Mutating an antibody Fv against a plant U-box domain

An isoleucine projecting from a loop marked the binding site on the target, the U-box domain of U-box domain-containing protein 7 from Arabidopsis thaliana. A neighbouring leucine, one face of a helix and a second loop completed the surface.

Target sequence: VPPEELRCPISLQLMCDPVIIASGQTYERVCIEKWFSDGHNTCPKTQQQLPHISLTPNNCVKGLIASWCEQNGTQ

Starting Fv: VH: QVQLVQSGAEVKKPGASVKVSCKASGYSFDFYLINWMRQAPGQGLEWMGWILPFSGKTTYADKFQGRVTFTLDTSISTAYMELSRLRSDDTAVYYCARLRVTQLKGPFDYWGQGTLVTVSS VL: DVVMTQSPLSLPVTLGQPASISCRSSQSLLSSDGNTSLHWYLQKPGQSPQLLIYLVSNRASGVPDRFSGSGSGTDFTLKISRVEAEDVGVYYCMQNLQLPPTFGQGTKLEIK

Predicted complex (target, then binder):
Amino acid sequence: VPPEELRCPISLQLMCDPVIIASGQTYERVCIEKWFSDGHNTCPKTQQQLPHISLTPNNCVKGLIASWCEQNGTQ
Amino acid sequence: QVQLVQSGAEVKKPGASVKVSCKASGYSFDFYLINWMRQAPGQGLEWMGWILPFSGKTTYADKFQGRVTFTLDTSISTAYMELSRLRSDDTAVYYCARLRVTQLKGPFDYWGQGTLVTVSS
Amino acid sequence: DVVMTQSPLSLPVTLGQPASISCRSSQSLLSSDGNTSLHWYLQKPGQSPQLLIYLVSNRASGVPDRFSGSGSGTDFTLKISRVEAEDVGVYYCMQNLQLPPTFGQGTKLEIK
Repeated sequence: VPPEELRCPISLQLMCDPVIIASGQTYERVCIEKWFSDGHNTCPKTQQQLPHISLTPNNCVKGLIASWCEQNGTQ
Repeated sequence: QVQLVQSGAEVKKPGASVKVSCKASGYSFDFYLINWMRQAPGQGLEWMGWILPFSGKTTYADKFQGRVTFTLDTSISTAYMELSRLRSDDTAVYYCARLRVTQLKGPFDYWGQGTLVTVSS
Repeated sequence: DVVMTQSPLSLPVTLGQPASISCRSSQSLLSSDGNTSLHWYLQKPGQSPQLLIYLVSNRASGVPDRFSGSGSGTDFTLKISRVEAEDVGVYYCMQNLQLPPTFGQGTKLEIK
């Protein structure tokens, strides 16, 4: 069972392509893209209205996911 | 206007199955878990489980594991609950209710109107 | 499972008077995020439950300010400052900290 910090708050599954948004929260890219494409401009988790909807790769979390997967024998 | 509209009342014999629908409108369907509860006549509320529309992932309450199945038709924003091997003590009003996926410990903020399922011989 | 216990189970109230409903949980409902996962619903006669109060004390949209919630840990209270005819129904507390979410037995509020 992956740690909560490595799972997407939307999909509830281990992230493959973690991205950080203006609120500082991290999501699976395809999940948060769907949220924004539905016309929302808020952070799903905090409900904060965002100054922009740009996505930035979260390389720290991606590295932690890779390490967790290596330790637990998953992809 | 958030709405959850359920299918109509059903009368079933013991041993049969029932499938209740819950059609969602007025919100982003993929971002809210659909929970299923039931309420036997004159009794309190009992949680049966949930399904996440984004992934189809399900969680079933232990009491119903093996008898209940949740499914979706995302093209029409509809969730389904199927309960098999019905017995008389399954007679209840069945409710769907939504829960924000990013607030799993939050409230069920909107409920369907309920579907009465009567199981009698 | 977390057991939710309400009192009283039956609450006859004179119109215009205050009402108070107690809810106790078998274990703390404080989450690691600092929120307390305790919610209140009203089921009016012949209707589905509707959300009144979430996270102990927050009123849901459209809920009159005569409804208030309080409490912490394992002890919680729903108060109605002046009961109106439309307040008749069964009140449920619910915990959603741990699966399965569980409900209290309900408190039936009636006008005397």

All structures and outcomes here were computed by prediction, and none was measured in an experiment. Residues are numbered sequentially along each chain, without an antibody numbering scheme, and binder residues are marked VH or VL.

In the starting model, VH Phe31, VH Phe54 and VH Val101 surrounded that isoleucine, target Ile10. Each mutant was built from the best design so far, the incumbent, and compared with it.

The first mutant combined VH Arg100→Gly and VH Thr102→Pro in CDR-H3. Both original residues hydrogen-bonded to the backbone of target Pro44; the arginine also lay against Gln47, and the threonine against Pro9, Pro44 and Lys45. Predicted binding strength was lower than for the incumbent. The glycine made no lasting contact, the proline kept only target Pro44, and VH Val101 lost target Ile10 and Leu12. Both substitutions alter backbone flexibility and may have reshaped the loop, though their effects could not be separated.

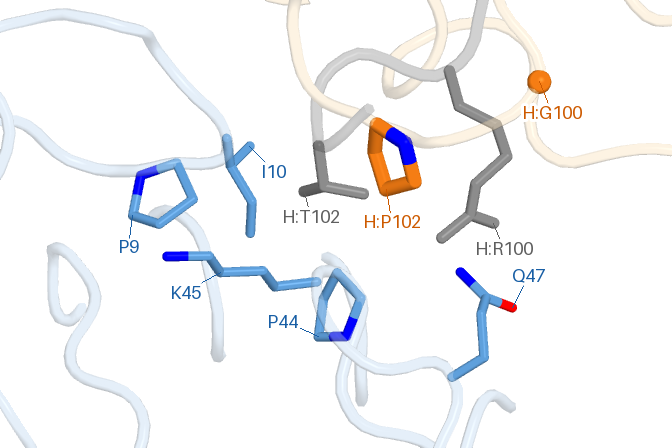
VH Arg100→Gly and VH Thr102→Pro, with old side chains in gray, new ones in orange, and target residues including Pro9, Pro44 and Gln47 in blue. Only one of the repeated predictions is pictured each time, with dashes for its possible hydrogen bonds; the text counts only contacts that most of the models share.

VH Arg100→Lys, at the position touching target Pro44 and Gln47, was paired with VL Leu99→Ser, which replaced a residue with no stable target contact. Put simply, the pair made the binder stick less tightly in the prediction. The lysine only grazed target Gln47, and VH Asp30 came near the like charge of target Asp38. Keeping a positive charge was apparently not enough, although the VL mutation may have contributed indirectly.

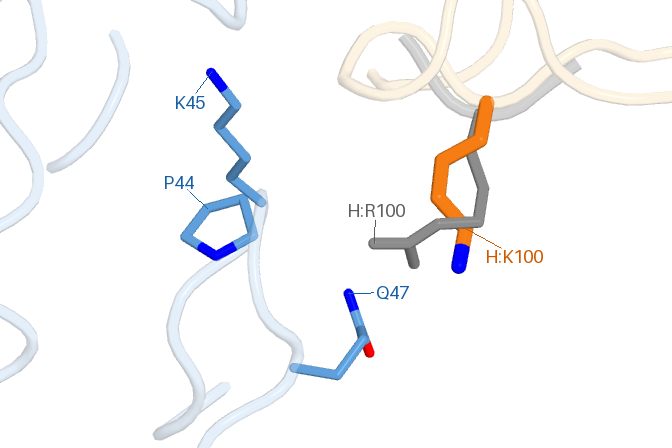
VH Arg100→Lys beside target Pro44, Lys45 and Gln47.

VH Arg100→Pro alone replaced the same partner of target Pro44 and Gln47. After this mutation, the modelled binder held on far more loosely than the incumbent did. The proline had no consistent contact, VH Val101 left target Ile10, and VH Ser28 lost its hydrogen bonds to target Asp38 and His40. Proline's ring restricts the backbone, and the resulting distortion probably spread across the interface.

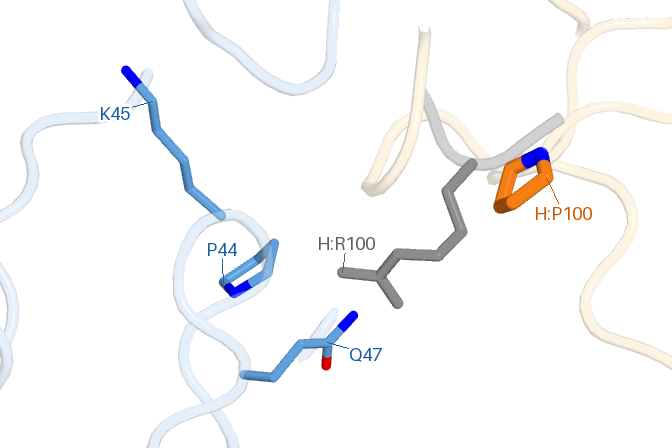
VH Arg100→Pro with target Pro44, Lys45 and Gln47.

In CDR-H2, VH Leu52→Trp changed a residue resting on target Ser11 and Leu12. With it, the binder was predicted to grip the target worse. The tryptophan kept those contacts and added hydrogen bonds to the backbone of target Ile10 and Ser11, but VH Val101 lost target Leu12 and VH Thr102 lost target Pro9. The large ring may have gained its bonds at the expense of CDR-H3 packing.

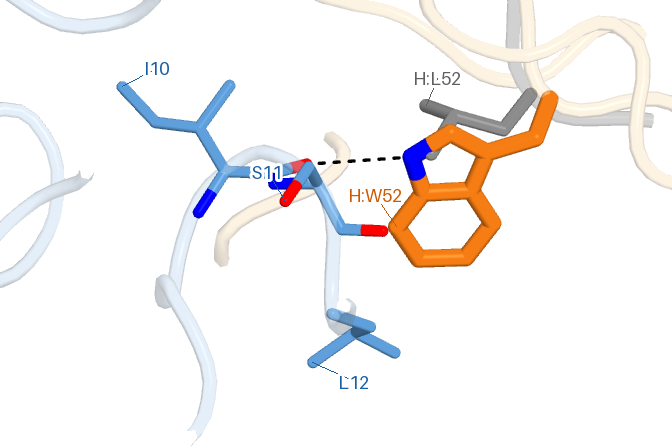
VH Leu52→Trp beside target Ile10, Ser11 and Leu12.

VH Arg100→Leu put a hydrocarbon side chain where arginine had met target Pro44 and Gln47. The computed outcome for engagement of the target was essentially no change, and the starting design remained the incumbent. Leucine only brushed those residues, while VH Thr102 reached target Ile10 and VH Gln103 hydrogen-bonded to the backbone of target Lys45. The arginine's charge and hydrogen bond thus appeared replaceable, provided the surrounding loop stayed seated.

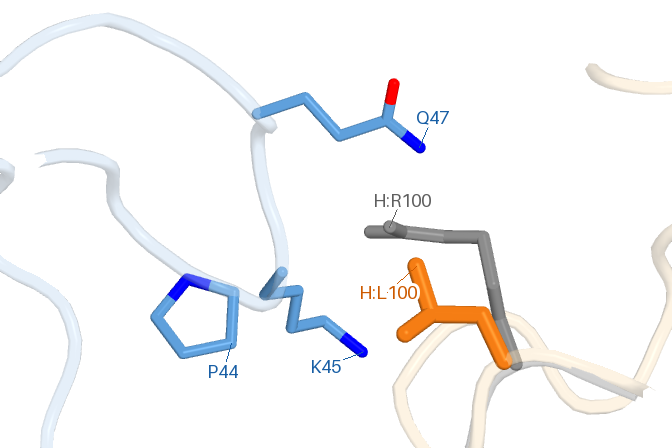
VH Arg100→Leu near target Pro44, Lys45 and Gln47.

The next mutant carried VH Val101→Ile and VH Thr102→Ala. The valine had touched target Ile10 and Leu12, and the threonine target Pro9, Pro44 and Lys45. With these mutations, the binder held the target less firmly in the model. The isoleucine kept only Ile10, the alanine lost Pro9 and the bond to Pro44, and VH Leu52 came away from target Ser11 and Leu12. Poorer coverage of that target loop was a plausible cause, but neither mutation was isolated.

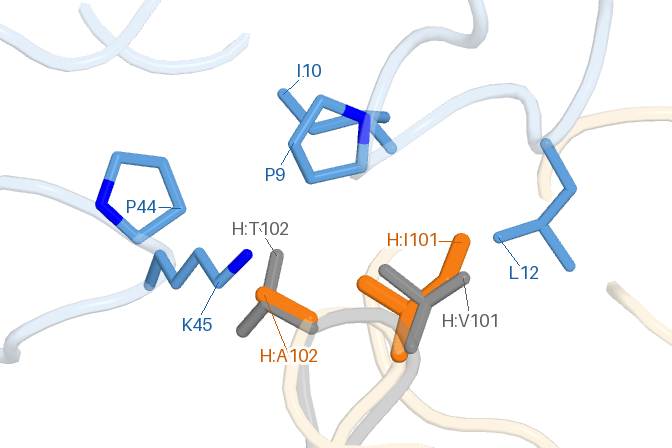
VH Val101→Ile and VH Thr102→Ala with target Pro9, Ile10, Leu12, Pro44 and Lys45.

VH Val101→Met lengthened the side chain lying against target Ile10 and Leu12. Predicted binding strength was far lower than for the incumbent. The complex could not be modelled reliably, so no contacts were available to explain the loss. One possibility was that the space suited only a compact side chain.

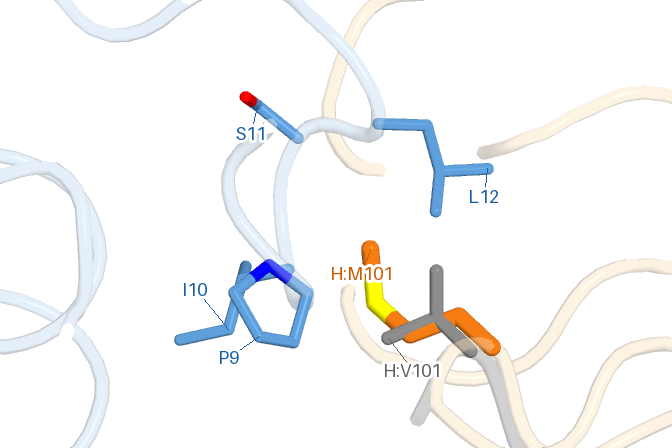
VH Val101→Met and target Pro9, Ile10, Ser11 and Leu12.

VH Ser55→Asn altered a CDR-H2 residue that scarcely reached target Gln13. Put simply, it was predicted to make the binder stick more tightly, and this mutant became the incumbent. The asparagine hydrogen-bonded to the backbone of target Ser11, although VH Ser28 lost its bond to target Asp38. The longer amide side chain probably spanned a gap that serine could not.

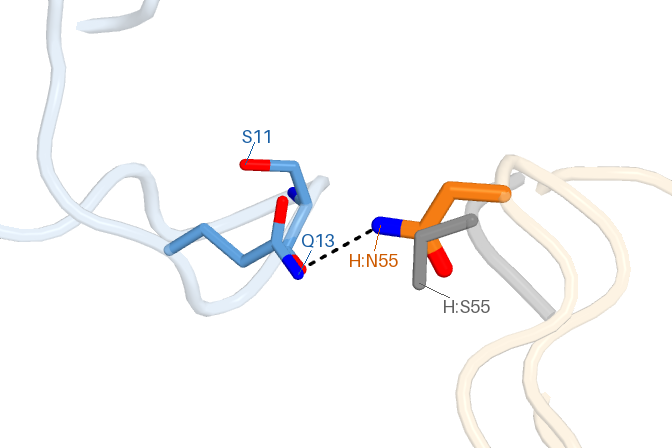
VH Ser55→Asn beside target Ser11 and Gln13.

On that background came VH Asp30→Tyr and VH Phe31→Met in CDR-H1. The aspartate had formed a salt bridge with target Lys34, and the phenylalanine had nestled among target Ile10, Lys34 and Trp35. After these mutations, the binder was expected to hold on far more loosely than the incumbent. No dependable binding geometry emerged. Removing a charge pair and a well-packed aromatic ring together could account for this, with the share of each unknown.

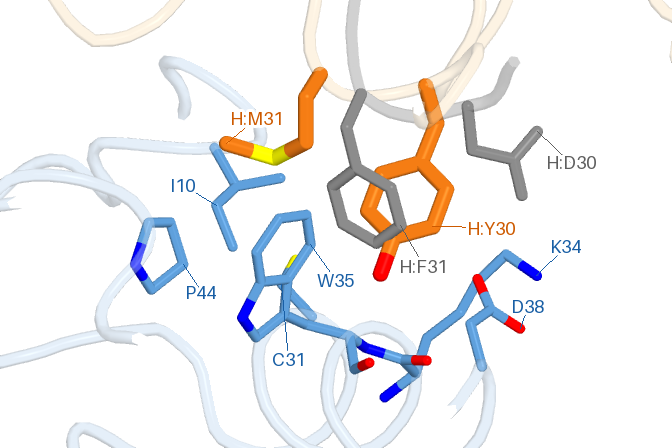
VH Asp30→Tyr and VH Phe31→Met with target residues including Ile10, Lys34 and Trp35.

VH Arg100→Leu was then combined with VH Leu104→Met. The arginine had contacted target Pro44 and Gln47, and the original leucine target Leu12. With this pair, the modelled binder gripped the target better, and both mutations were carried forward. VH Leu100 settled against target Trp35 and VH Met104 stayed on target Leu12. In addition, VH Lys57 reached target Leu12, VH Thr102 reached target Ile10, and VH Ser28 regained its bond to target Asp38. Since VH Arg100→Leu had been neutral alone, flexible methionine may have improved the fit, but the background had also changed, so the credit belonged to the pair.

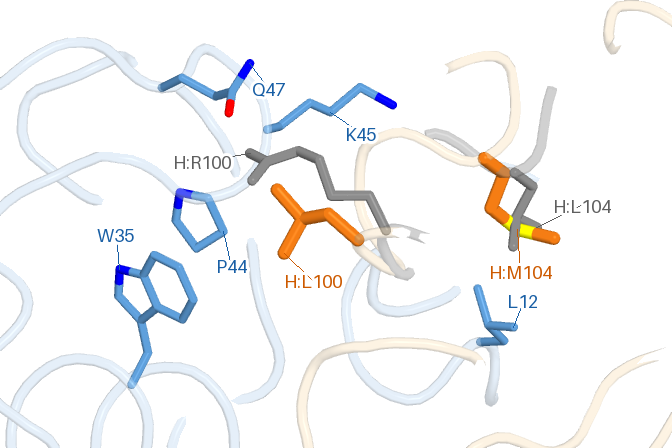
VH Arg100→Leu and VH Leu104→Met with target Leu12, Trp35, Pro44, Lys45 and Gln47.

VH Thr102→Gln replaced a residue that now touched target Pro9, Ile10, Pro44 and Lys45 and bonded to the Pro44 backbone. The predicted outcome for engagement was a large loss. Glutamine retained only the packing against Pro44 and Lys45, and VH Val101 lost target Ile10. The longer polar side chain probably did not fit between the target's loops.

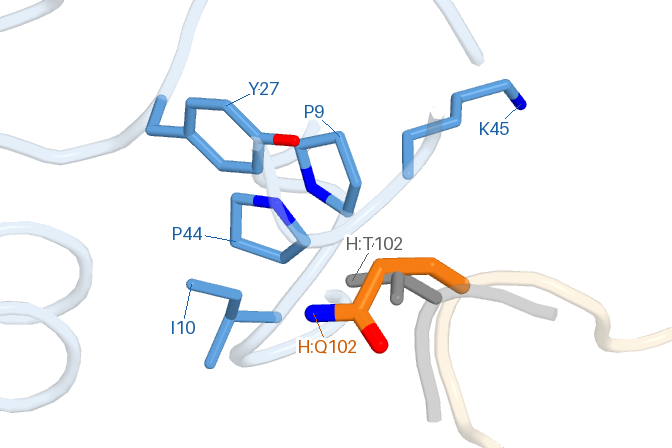
VH Thr102→Gln among target Pro9, Ile10, Tyr27, Pro44 and Lys45.

VH Lys57→Leu changed a CDR-H2 residue leaning on target Leu12. With it, the binder was computed to hold the target slightly more firmly, and the mutation was kept. The contacts were unchanged and so did not explain the small gain, though an uncharged, hydrophobic side chain may have been a better neighbour for the target's leucine.

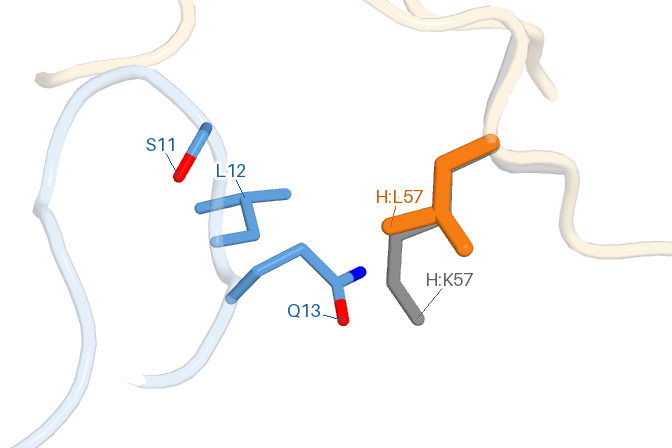
VH Lys57→Leu beside target Ser11, Leu12 and Gln13.

Another mutant joined the reversion VH Asn55→Ser to VH Thr102→Ala. The outgoing residues had hydrogen-bonded to the backbone of target Ser11 and Pro44, respectively. Predicted binding strength seemed level with the incumbent, which stayed in place. Both bonds disappeared, and the alanine touched only target Pro44 and Lys45, while VH Leu100 renewed an apparently intermittent contact with target Trp35. Given the earlier gain from asparagine, the contacts did not readily explain the tie, but neither bond appeared indispensable in this background.

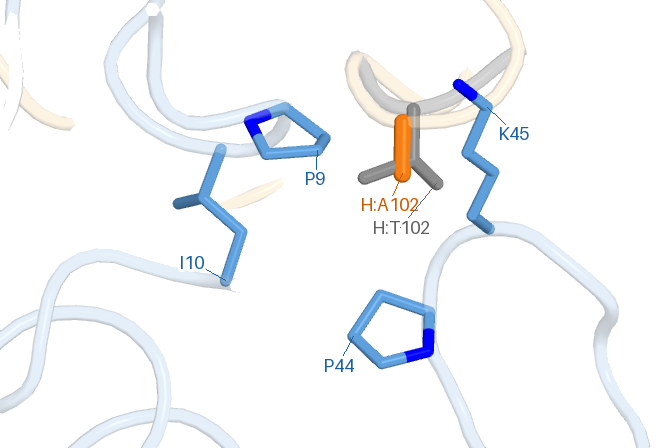
VH Thr102→Ala with target Pro9, Ile10, Pro44 and Lys45.

VH Lys105→Phe replaced a CDR-H3 residue that had no sustained contact with the target. Put simply, the binder was predicted to stick much as before, and the mutation was not kept. The phenylalanine also found no partner, presumably because the position lay too far from the target.

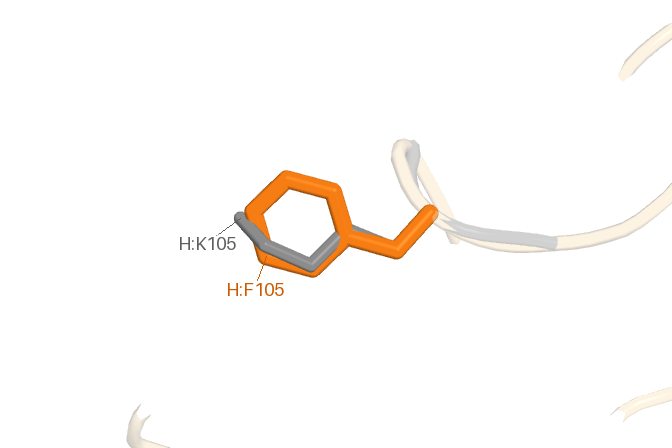
VH Lys105→Phe, with no target residue close enough to be drawn.

The best design overall carried VH Ser55→Asn, VH Lys57→Leu, VH Arg100→Leu and VH Leu104→Met, with VL unchanged. It was predicted to bind far better than the starting Fv, and its interface was modelled with confidence.

Final Fv: VH: QVQLVQSGAEVKKPGASVKVSCKASGYSFDFYLINWMRQAPGQGLEWMGWILPFNGLTTYADKFQGRVTFTLDTSISTAYMELSRLRSDDTAVYYCARLLVTQMKGPFDYWGQGTLVTVSS VL: DVVMTQSPLSLPVTLGQPASISCRSSQSLLSSDGNTSLHWYLQKPGQSPQLLIYLVSNRASGVPDRFSGSGSGTDFTLKISRVEAEDVGVYYCMQNLQLPPTFGQGTKLEIK

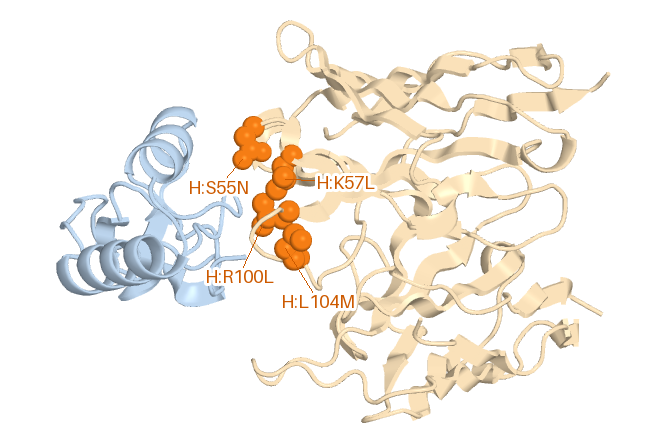
The whole final complex, with the target in pale blue, the binder in pale orange and the side chains that differ from the start as orange spheres.

The predictions favored a VH surface that enclosed target Ile10 and Leu12 in hydrophobic side chains. Aromatic VH Phe31 and VH Phe54 covered Ile10 and the adjoining helix, compact VH Val101 bridged Ile10 and Leu12, and VH Trp50, Leu52, Leu57 and Met104 gathered around Leu12. Polar contacts bordered this core: acidic VH Asp30 paired with target Lys34, VH Ser28 bonded to target Asp38 and His40, and VH Asn55, Thr102 and Gln103 bonded to the target backbone. A small residue suited VH position 102, and VH position 100 needed no charge. The single changes to avoid were proline at VH position 100 and larger side chains at VH positions 52, 101 and 102. Replacing VH Asp30 and Phe31 together was also strongly disfavored, and new hydrogen bonds were no guarantee of a gain when packing around target Ile10 and Leu12 suffered.